Scientist: The target is the UPF0102 protein HMPREF1253_1062 from Bacillota: MNKYYGNLGEDIACNFLKNEGYEILDRNYRIINSEIDIIARDRATLVFVEVKTRNNENYGRAVEAVTDTKIKRIITGAKNYIYTKKFFDVSVRFDVIEVYLKSGKINHIKDAFSVL

The starting nanobody, numbered sequentially along its chain, is: QVQLQESGGGLVQAGGSLTLSCAVSGLTFSDYGMGWFRQAPGKEREFVAAITSSGLFTYYTDSVKGRFTISRDNAKNTVFLQMNSLKPEDTAVYYCAAARAGGFGRYDDPETYDYWGQGTQVTVSS

Computed backbone of the complex, before any changes:
């Protein structure tokens, strides 16, 4: 996925979340060896979102899971964000948003993985 | 009725140790993060340490890191502060506090905490 399509997918995901009533807190939050695509607030829940942009809708293809390595990096970034903001005991959720550029379809997978 | 009761304070010589306890009743203890604050005469109440409702994360003000340890025992509805290598600067009234988990409050902000104990005096002599 090239940078142009990835940026477009993130823009689409961000607008989708806003339309669903989320507050966007940060985008492309980066620490050493980690980047979180979108950080948002869903009421009292702090939501860390991985955006997966699809340029081709492959019929019959199963949705690919986020790799264990990527999960660990996202969790590390989330802990850093919470620490720097000094949030105490905040409710946390990790989501995946799949954006299909040709059809405009969005698949929002809430609670895609957890720290536990 | 929610009650937080500190104990374990007293007079100790510099370099000594104390363990503070805070017994909590009237709430579901596992739903609350816990903190310790202190207030010396003529000074504002300051953050000392905090522990999340799960017990997985702890936080400390810089001046106590490596000397103080916060812990909790959910079976006893009690939070502890182990204070080692005490200094005269640690002299203060120590308060425990409880904050309901799931908000956006900061662990070092007194306004984050919903309930407070009445305090226990710690005096460190030189």
């Amino acid at each position: 996925m090239n940078k142009y399509y990835g940026n477009l997918g993130e823009d689409i995901a961000c607008n989708f979340l806003k339309n669903e009533g989320y507050e966007i807190l940060d985008r492309n939050y980066r620490i050493i060896n980690s980047e979180i695509d979108i950080i948002a607030r869903d009421r009292a829940t702090l939501v860390f979102v991985e955006v997966k942009t699809r340029n081709n809708e492959n019929y019959g293809r199963a949705v690919e899971a986020v790799t264990d390595t990527k999960i660990k990096r996202i969790i590390t970034g989330a802990k850093n964000y919470i620490y720097t903001k000094k949030f105490f005991d905040v409710s946390v959720r990790f989501d995946v948003i799949e954006v299909y550029l040709k059809s405009g379809k969005i698949n929002h997978i809430k609670d895609a993985f957890s720290v536990l | 009725q929610v009650q937080l009761q500190e104990s374990g304070g007293g007079l100790v010589q510099a370099g000594g140790s104390l363990t503070l306890s805070c017994a909590v009743s009237g709430l579901t203890f596992s739903d609350y993060g816990m903190g310790w604050f202190r207030q010396a005469p003529g000074k504002e109440r300051e953050f000392v340490a905090a522990i999340t409702s799960s017990g997985l994360f702890t936080y400390y003000t810089d001046s106590v890191k490596g000397r103080f340890t916060i812990s909790r025992d959910n079976a006893k509805n009690t939070v502890f502060l182990q204070m080692n290598s005490l200094k005269p600067e640690d002299t203060a009234v120590y308060y425990c506090a409880a904050a309901r988990a799931g908000g956006f409050g900061r662990y070092d902000d007194p306004e984050t905490y919903d309930y407070w104990g009445q305090g226990t005096q710690v005096t460190v002599s030189s």

Colleague: All structures and binding changes here are computed predictions, not laboratory measurements.

Scientist: What is the expected effect of tryptophan in place of the binder's Tyr59, with leucine in place of Gly105?

Colleague: Binding is expected to fall sharply. In the starting sequence, Tyr59 in CDR2 rests on the target's Phe88, and Gly105 in CDR3 forms a backbone hydrogen bond with that residue. The mutant has no reliable pose. Either larger side chain might crowd Phe88.

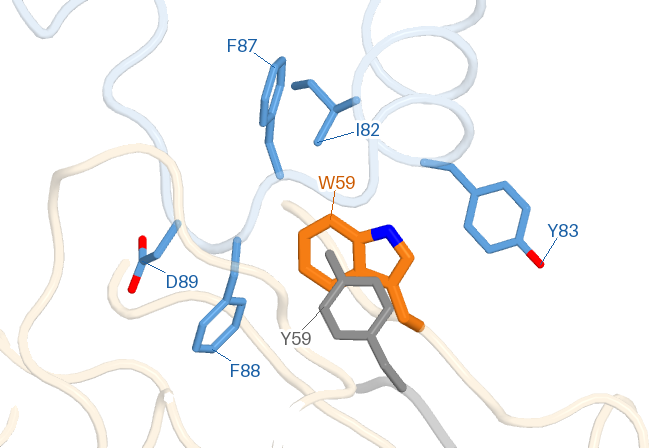
Tryptophan in place of Tyr59 near the target's Tyr83, Phe87 and Phe88, with the old side chain gray, the new one orange and target residues blue. Only one of the repeated predictions is pictured each time, with dashes for its possible hydrogen bonds; only those that persist from model to model count as bonds in the text.

Scientist: Are asparagine in place of Thr52 and lysine in place of Ala101 tolerated?

Colleague: Yes, and predicted affinity improves. In CDR2, Thr52 touches the target's Phe88 and Asp89, while asparagine keeps only Phe88. In CDR3, lysine lies against Asp89 as alanine does. Its positive charge may suit that acidic neighbor, though no salt bridge appears and neither mutation can take sole credit. This becomes the parent sequence.

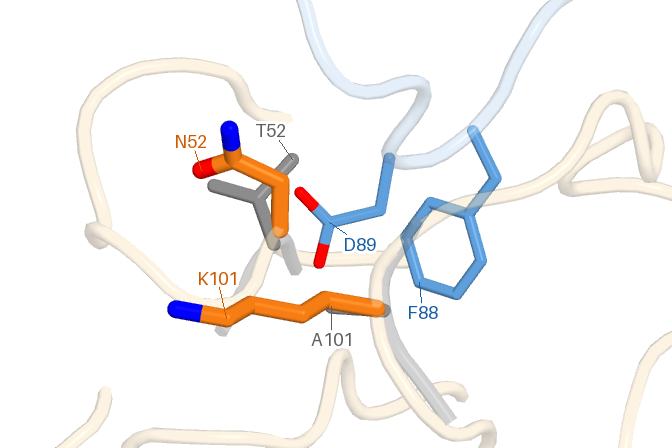
Asparagine in place of Thr52 and lysine in place of Ala101, beside the target's Phe88 and Asp89.

Scientist: With isoleucine in place of Ala99 and glycine in place of Phe104, would the binder lose grip?

Colleague: Yes, its predicted grip loosens greatly, leaving no dependable pose. In the parent's CDR3, Ala99 touches the target's Phe88, and Phe104 covers Arg41, Ala44, Thr45, Leu46, Phe87 and Val90. Glycine probably leaves that largely hydrophobic patch bare, although branched isoleucine could also fit poorly. The parent stays.

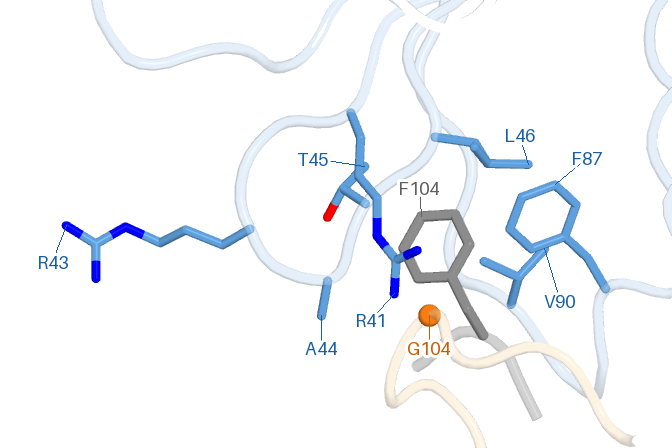
Glycine in place of Phe104, with the target's Arg41, Leu46, Phe87 and Val90.

Scientist: What should tryptophan in place of Phe104 and proline in place of Tyr107 do?

Colleague: They are expected to enhance binding, and both carry forward. Tryptophan covers much the same target patch, trading Thr45 for Leu25 and hydrogen bonding to Ala44's backbone. Proline still contacts the target's Lys86 and Phe88 but, lacking an amide hydrogen, gives up the backbone bond to Lys86. It may stiffen CDR3. Elsewhere, the binder's Phe57 gains the target's helical Ile82 and Tyr83, while Ala99 and Gly105 lose their links to Phe88.

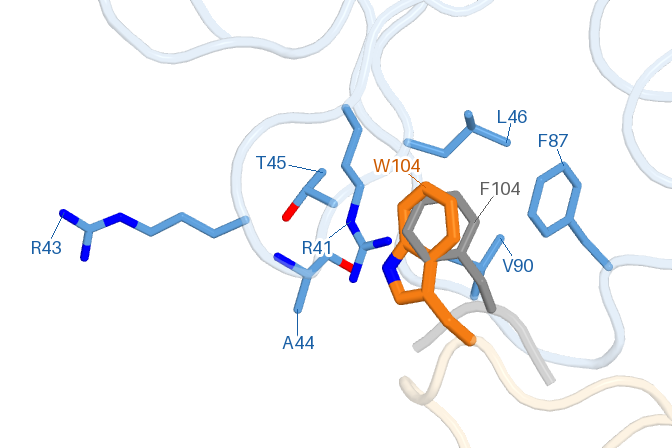
Tryptophan in place of Phe104, with the target's Arg41, Ala44, Leu46 and Phe87.

Scientist: Can the binder take arginine in place of Gly102 and tyrosine in place of Pro107?

Colleague: No, much of the predicted affinity is lost, and no convincing pose emerges. The parent's Gly102 pairs its backbone with the target's Asp89, and Pro107 sits against Lys86 and Phe88. Since earlier designs accommodate tyrosine, I suspect arginine disturbs the close backbone approach, but losing proline may contribute.

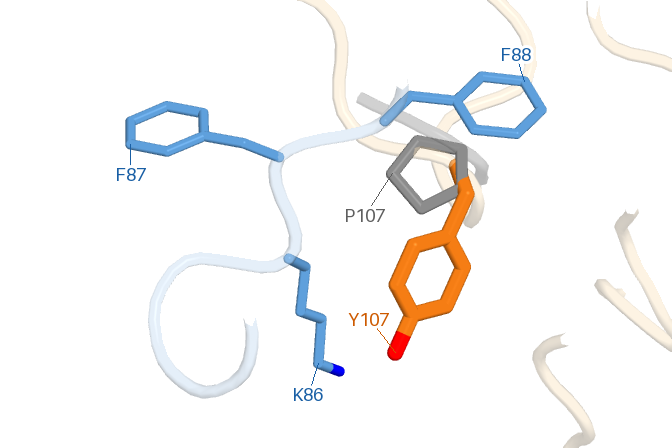
Tyrosine in place of Pro107, beside the target's Lys86, Phe87 and Phe88.

Scientist: Would arginine in place of Gly33 loosen the hold?

Colleague: Yes, the modelled hold loosens. This CDR1 glycine only grazes the target's Phe88 and Asp89 in the parent, whereas arginine contacts both and hydrogen bonds to Phe88's backbone. Despite further gains nearby, the binder's Phe57 and Tyr59 lose contacts with the target's Lys79, Ile82 and Tyr83. The added bulk may tilt CDR2 away from that helix.

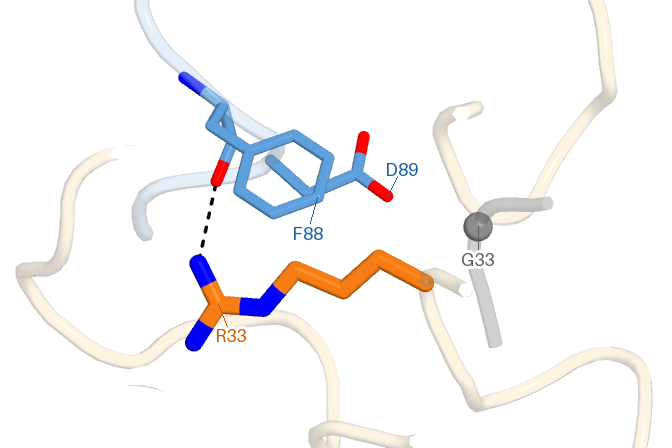
Arginine in place of Gly33, beside the target's Phe88 and Asp89.

Scientist: How is phenylalanine in place of Ala50 expected to affect binding?

Colleague: It should diminish it greatly. Ala50 in CDR2 sits against the target's Phe88, and with phenylalanine no pose is trustworthy. Two aromatic rings can stack well, but alanine's small methyl group probably leaves room that the target's ring needs.

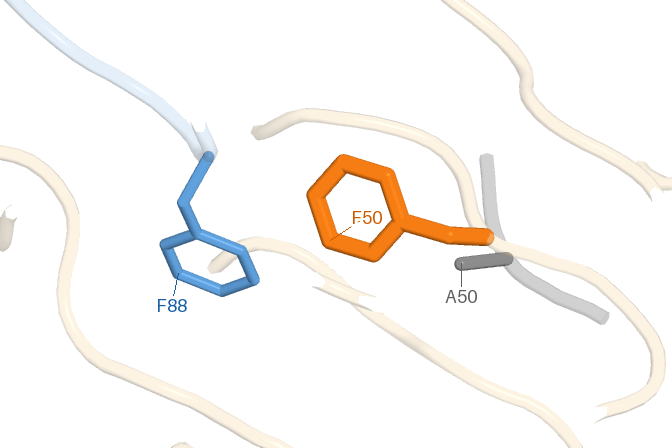
Phenylalanine in place of Ala50, beside the target's Phe88.

Scientist: Is tryptophan in place of Tyr59 tolerated on its own?

Colleague: Yes, computed affinity even rises, making this the parent sequence. Tyrosine by now touches the target's Tyr83, Lys86 and Phe88 and hydrogen bonds to Phe87's backbone. Tryptophan contacts all four and bonds to Tyr83's backbone instead, its broader ring apparently bridging helix and loop. The binder's Leu56 gains the target's Lys79, and Ala99 and Gly105 regain Phe88. This casts suspicion on leucine at 105 in the first design, though the parent differs.

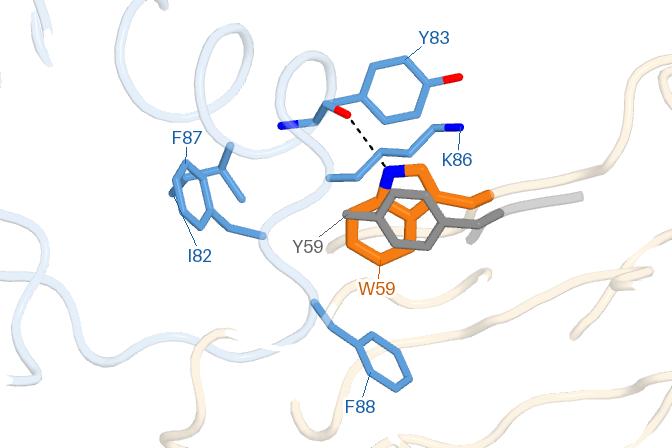
Tryptophan in place of Tyr59, with the target's Tyr83, Lys86, Phe87 and Phe88.

Scientist: Would the grip suffer with alanine in place of Gly33 and asparagine in place of Ser53?

Colleague: Yes, it is predicted to weaken drastically, with no credible pose. In the parent, both residues hydrogen bond to the target's Asp89, Gly33 through its backbone and Ser53 in CDR2 through backbone and side chain. Even modest enlargement may spoil that geometry, though I cannot separate the two mutations.

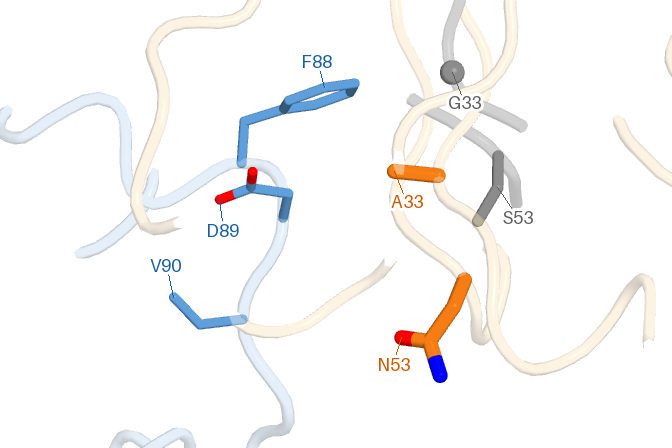
Alanine in place of Gly33 and asparagine in place of Ser53, near the target's Phe88, Asp89 and Val90.

Scientist: What is expected from asparagine in place of Gly102 and tryptophan in place of Pro107?

Colleague: Much weaker predicted binding. Asparagine keeps the backbone bond to the target's Asp89 and adds Ser91. Tryptophan keeps Lys86 and Phe88 and restores the backbone bond to Lys86. However, the binder's Gly33 loses its bond to Asp89, and Leu56 and Phe57 lose helix contacts. Local gains may come at the cost of the overall fit.

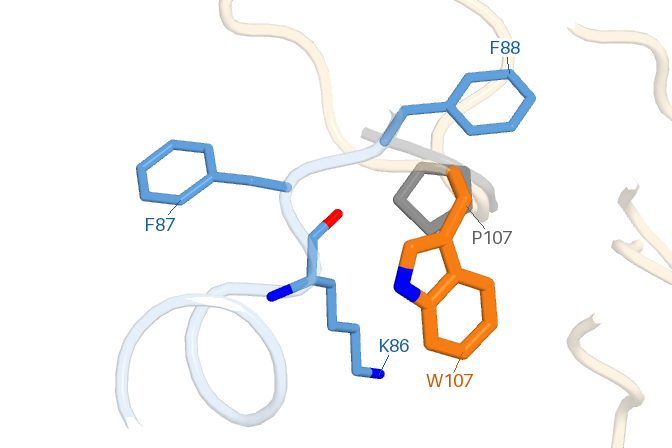
Tryptophan in place of Pro107, beside the target's Lys86, Phe87 and Phe88.

Scientist: Does affinity survive alanine in place of Gly102 and serine in place of Tyr113?

Colleague: Not intact, as the predicted affinity drops. Alanine loses glycine's backbone bond and only brushes the target's Asp89. Serine, at the far end of CDR3, lacks tyrosine's contact with Phe88. The binder's Trp104 also shifts, leaving the target's Leu25 and moving its hydrogen bond from Ala44 to Arg43. Either mutation could be responsible.

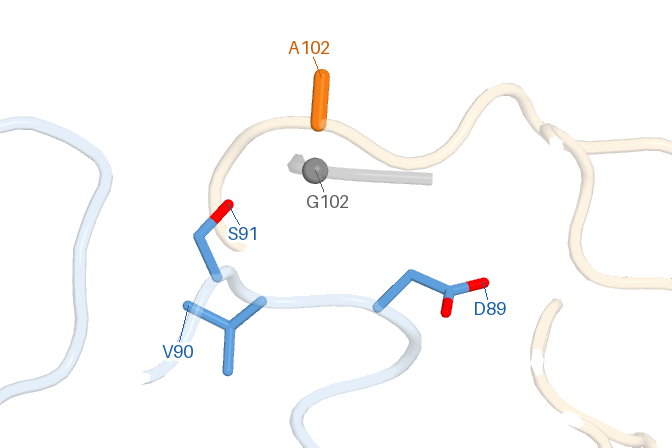
Alanine in place of Gly102, near the target's Asp89, Val90 and Ser91.

Scientist: Would aspartate in place of Gly33 and phenylalanine in place of Trp104 cost the binder its grip?

Colleague: Yes, the computed grip is far looser, and no pose can be relied on. The parent's Gly33 bonds to the target's Asp89, so aspartate could bring like charges together. Phenylalanine, meanwhile, cannot make tryptophan's hydrogen bond to the target's Ala44.

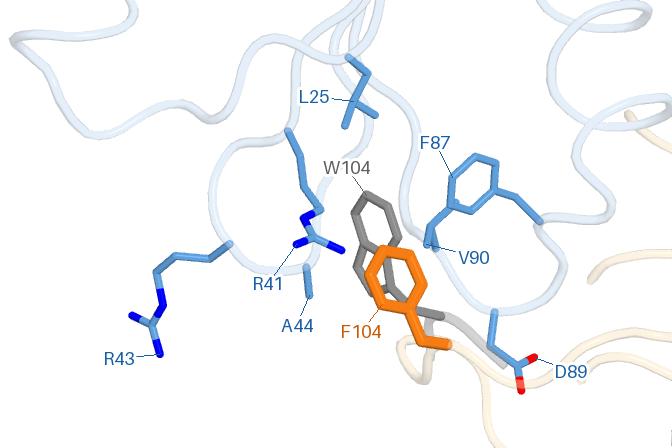
Phenylalanine in place of Trp104, with the target's Leu25, Arg41, Ala44 and Phe87.

Scientist: And the expected effect of phenylalanine in place of Trp104 alone?

Colleague: Essentially none is expected, so the parent keeps tryptophan. Phenylalanine gives up the target's Leu25 and the bond to Ala44, but regains Thr45 and covers the rest of the patch. Either ring seems sufficient. That implicates aspartate at 33 in the previous design, and hints that proline at 107 matters to the earlier paired gain.

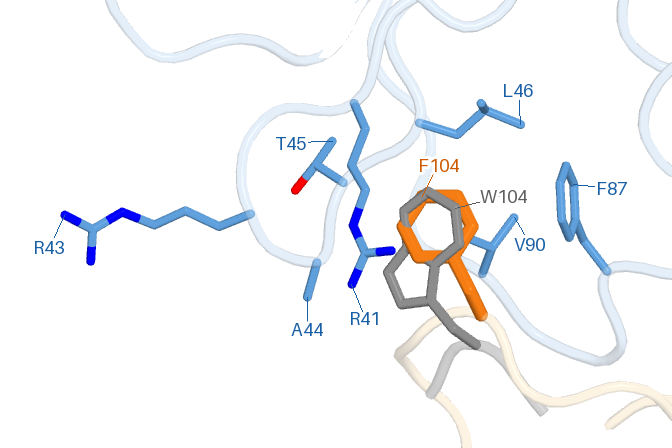
Phenylalanine in place of Trp104, with the target's Arg41, Thr45, Leu46 and Phe87.

Scientist: Is isoleucine in place of Met34 tolerated?

Colleague: Yes, with predicted affinity about unchanged, and the parent stays. Both hydrophobic residues at this CDR1 position scarcely reach the target's Phe88. The binder's Gly33 loses its bond to the target's Asp89 while Asn52 gains contact there, so that bond alone seems dispensable.

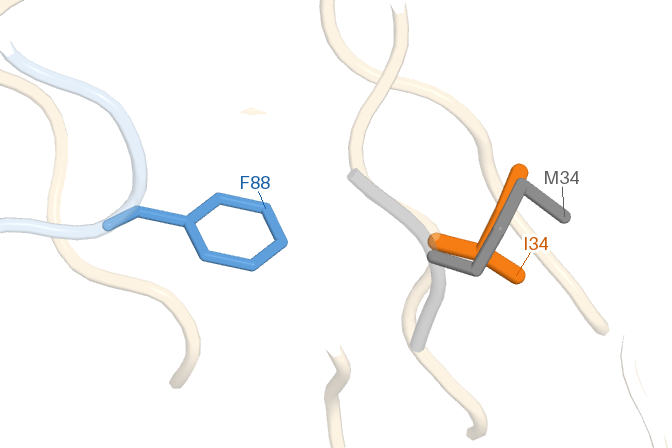
Isoleucine in place of Met34, near the target's Phe88.

Scientist: If the binder had arginine in place of Ala50, would its hold slip?

Colleague: Yes, the predicted hold weakens severely, and no reliable pose remains. Arginine can pair with an aromatic face, yet it fares like phenylalanine at alanine's spot against the target's Phe88. Two such different side chains giving the same result suggests that size is the problem.

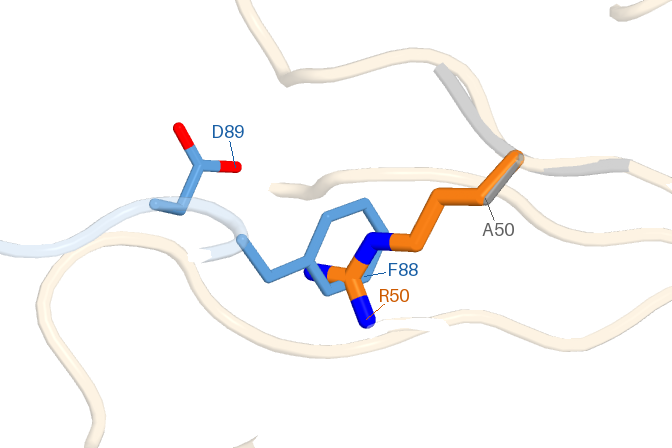
Arginine in place of Ala50, laid onto the earlier design's pose beside the target's Phe88 and Asp89.

Scientist: What should alanine in place of Pro107 and tyrosine in place of Asp108 do to binding?

Colleague: They are expected to diminish it markedly. Alanine keeps the target's Phe88 and trades proline's packing on Lys86 for a backbone bond. Tyrosine touches Lys86 but cannot form aspartate's salt bridge. The binder's neighboring Arg106 gains contacts and is no longer close to Lys86's like charge, yet that does not compensate. The lost charge pairing, a looser CDR3, or both may explain it.

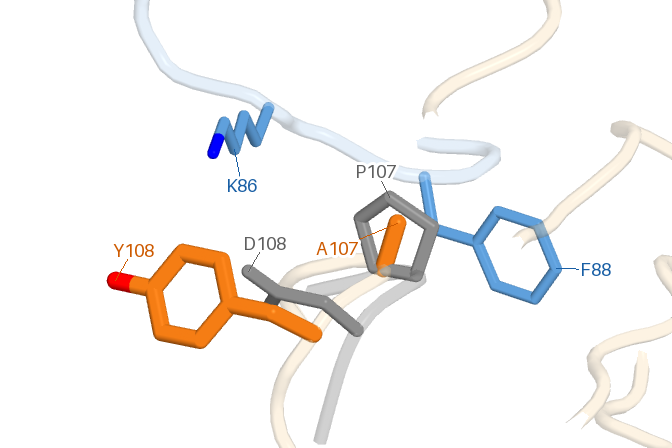
Alanine in place of Pro107 and tyrosine in place of Asp108, beside the target's Lys86 and Phe88.

Scientist: Are threonine in place of Asn52 and tyrosine in place of Trp59 tolerated?

Colleague: No, modelled affinity falls steeply when both starting residues return. Threonine adds contact with the target's Asp89. Tyrosine keeps Tyr83 and bonds to Phe87's backbone, but loses tryptophan's packing on Lys86, Phe87 and Phe88. The binder's Asp108 also loses its salt bridge. This fits tryptophan's earlier benefit, while leaving asparagine's share unresolved.

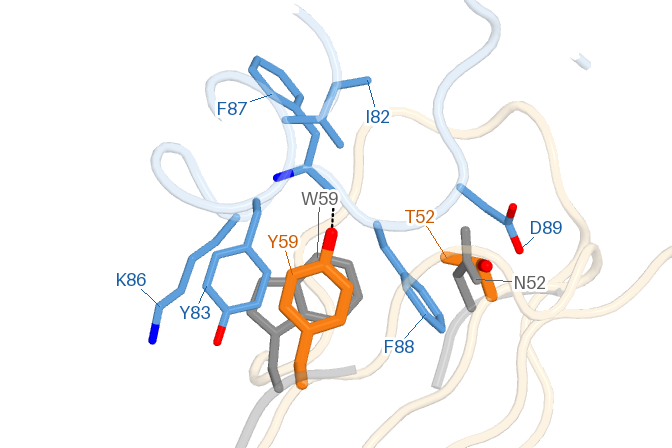
Threonine in place of Asn52 and tyrosine in place of Trp59, with the target's Tyr83, Lys86, Phe88 and Asp89.

Scientist: Would methionine in place of Tyr113 weaken the grip?

Colleague: No, the predicted grip stays about the same, so the parent is kept. Methionine touches the target's Phe88 as tyrosine does, though the binder's Thr112 loses its contact there. A sizeable hydrophobic side chain appears sufficient, even without a ring.

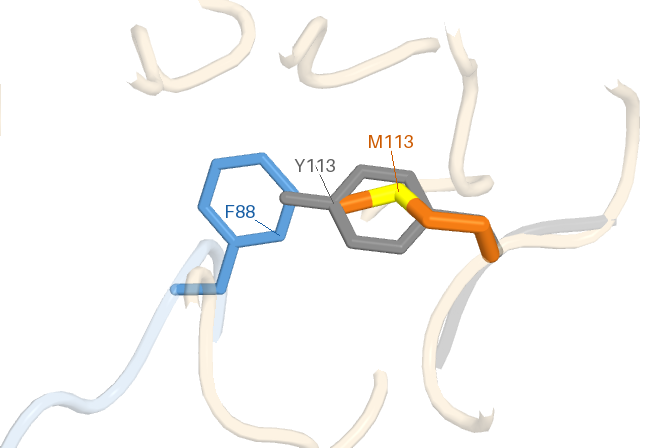
Methionine in place of Tyr113, beside the target's Phe88.

Scientist: Which design comes out best overall?

Colleague: The one carrying Asn52, Trp59, Lys101, Trp104 and Pro107. It is predicted to bind far better than the start, with moderate confidence in its interface. Its sequence is: QVQLQESGGGLVQAGGSLTLSCAVSGLTFSDYGMGWFRQAPGKEREFVAAINSSGLFTWYTDSVKGRFTISRDNAKNTVFLQMNSLKPEDTAVYYCAAARKGGWGRPDDPETYDYWGQGTQVTVSS

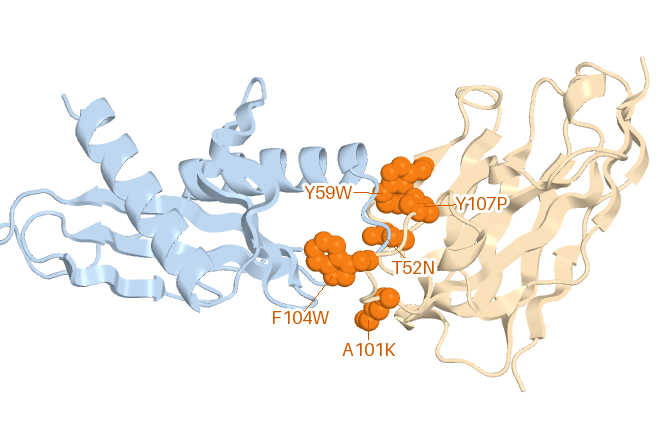
The final complex, with the target pale blue, the binder pale orange and side chains that differ from the start as orange spheres.

Scientist: So what does this target want from a binder?

Colleague: The predictions favor a close fit around the target's loop from Lys86 to Asp89, centered on Phe88. On the binder, they favor tryptophan at 59 spanning that loop and the adjoining helix, and tryptophan or phenylalanine at 104 covering the patch around Leu46, Phe87 and Val90. Small Ala50 leaves room for Phe88, and tyrosine or methionine at 113 can flank it.

With less certainty, because the evidence comes from paired mutations, they favor keeping Asn52 and Lys101, Ser53 and Gly102 for hydrogen bonds to the target's Asp89, Gly105 and Pro107 against Phe88, and Asp108 opposite Lys86. They argue against bulk at the binder's position 50, replacing Gly33, and gaining local contacts at the expense of CDR2's hold on the helix.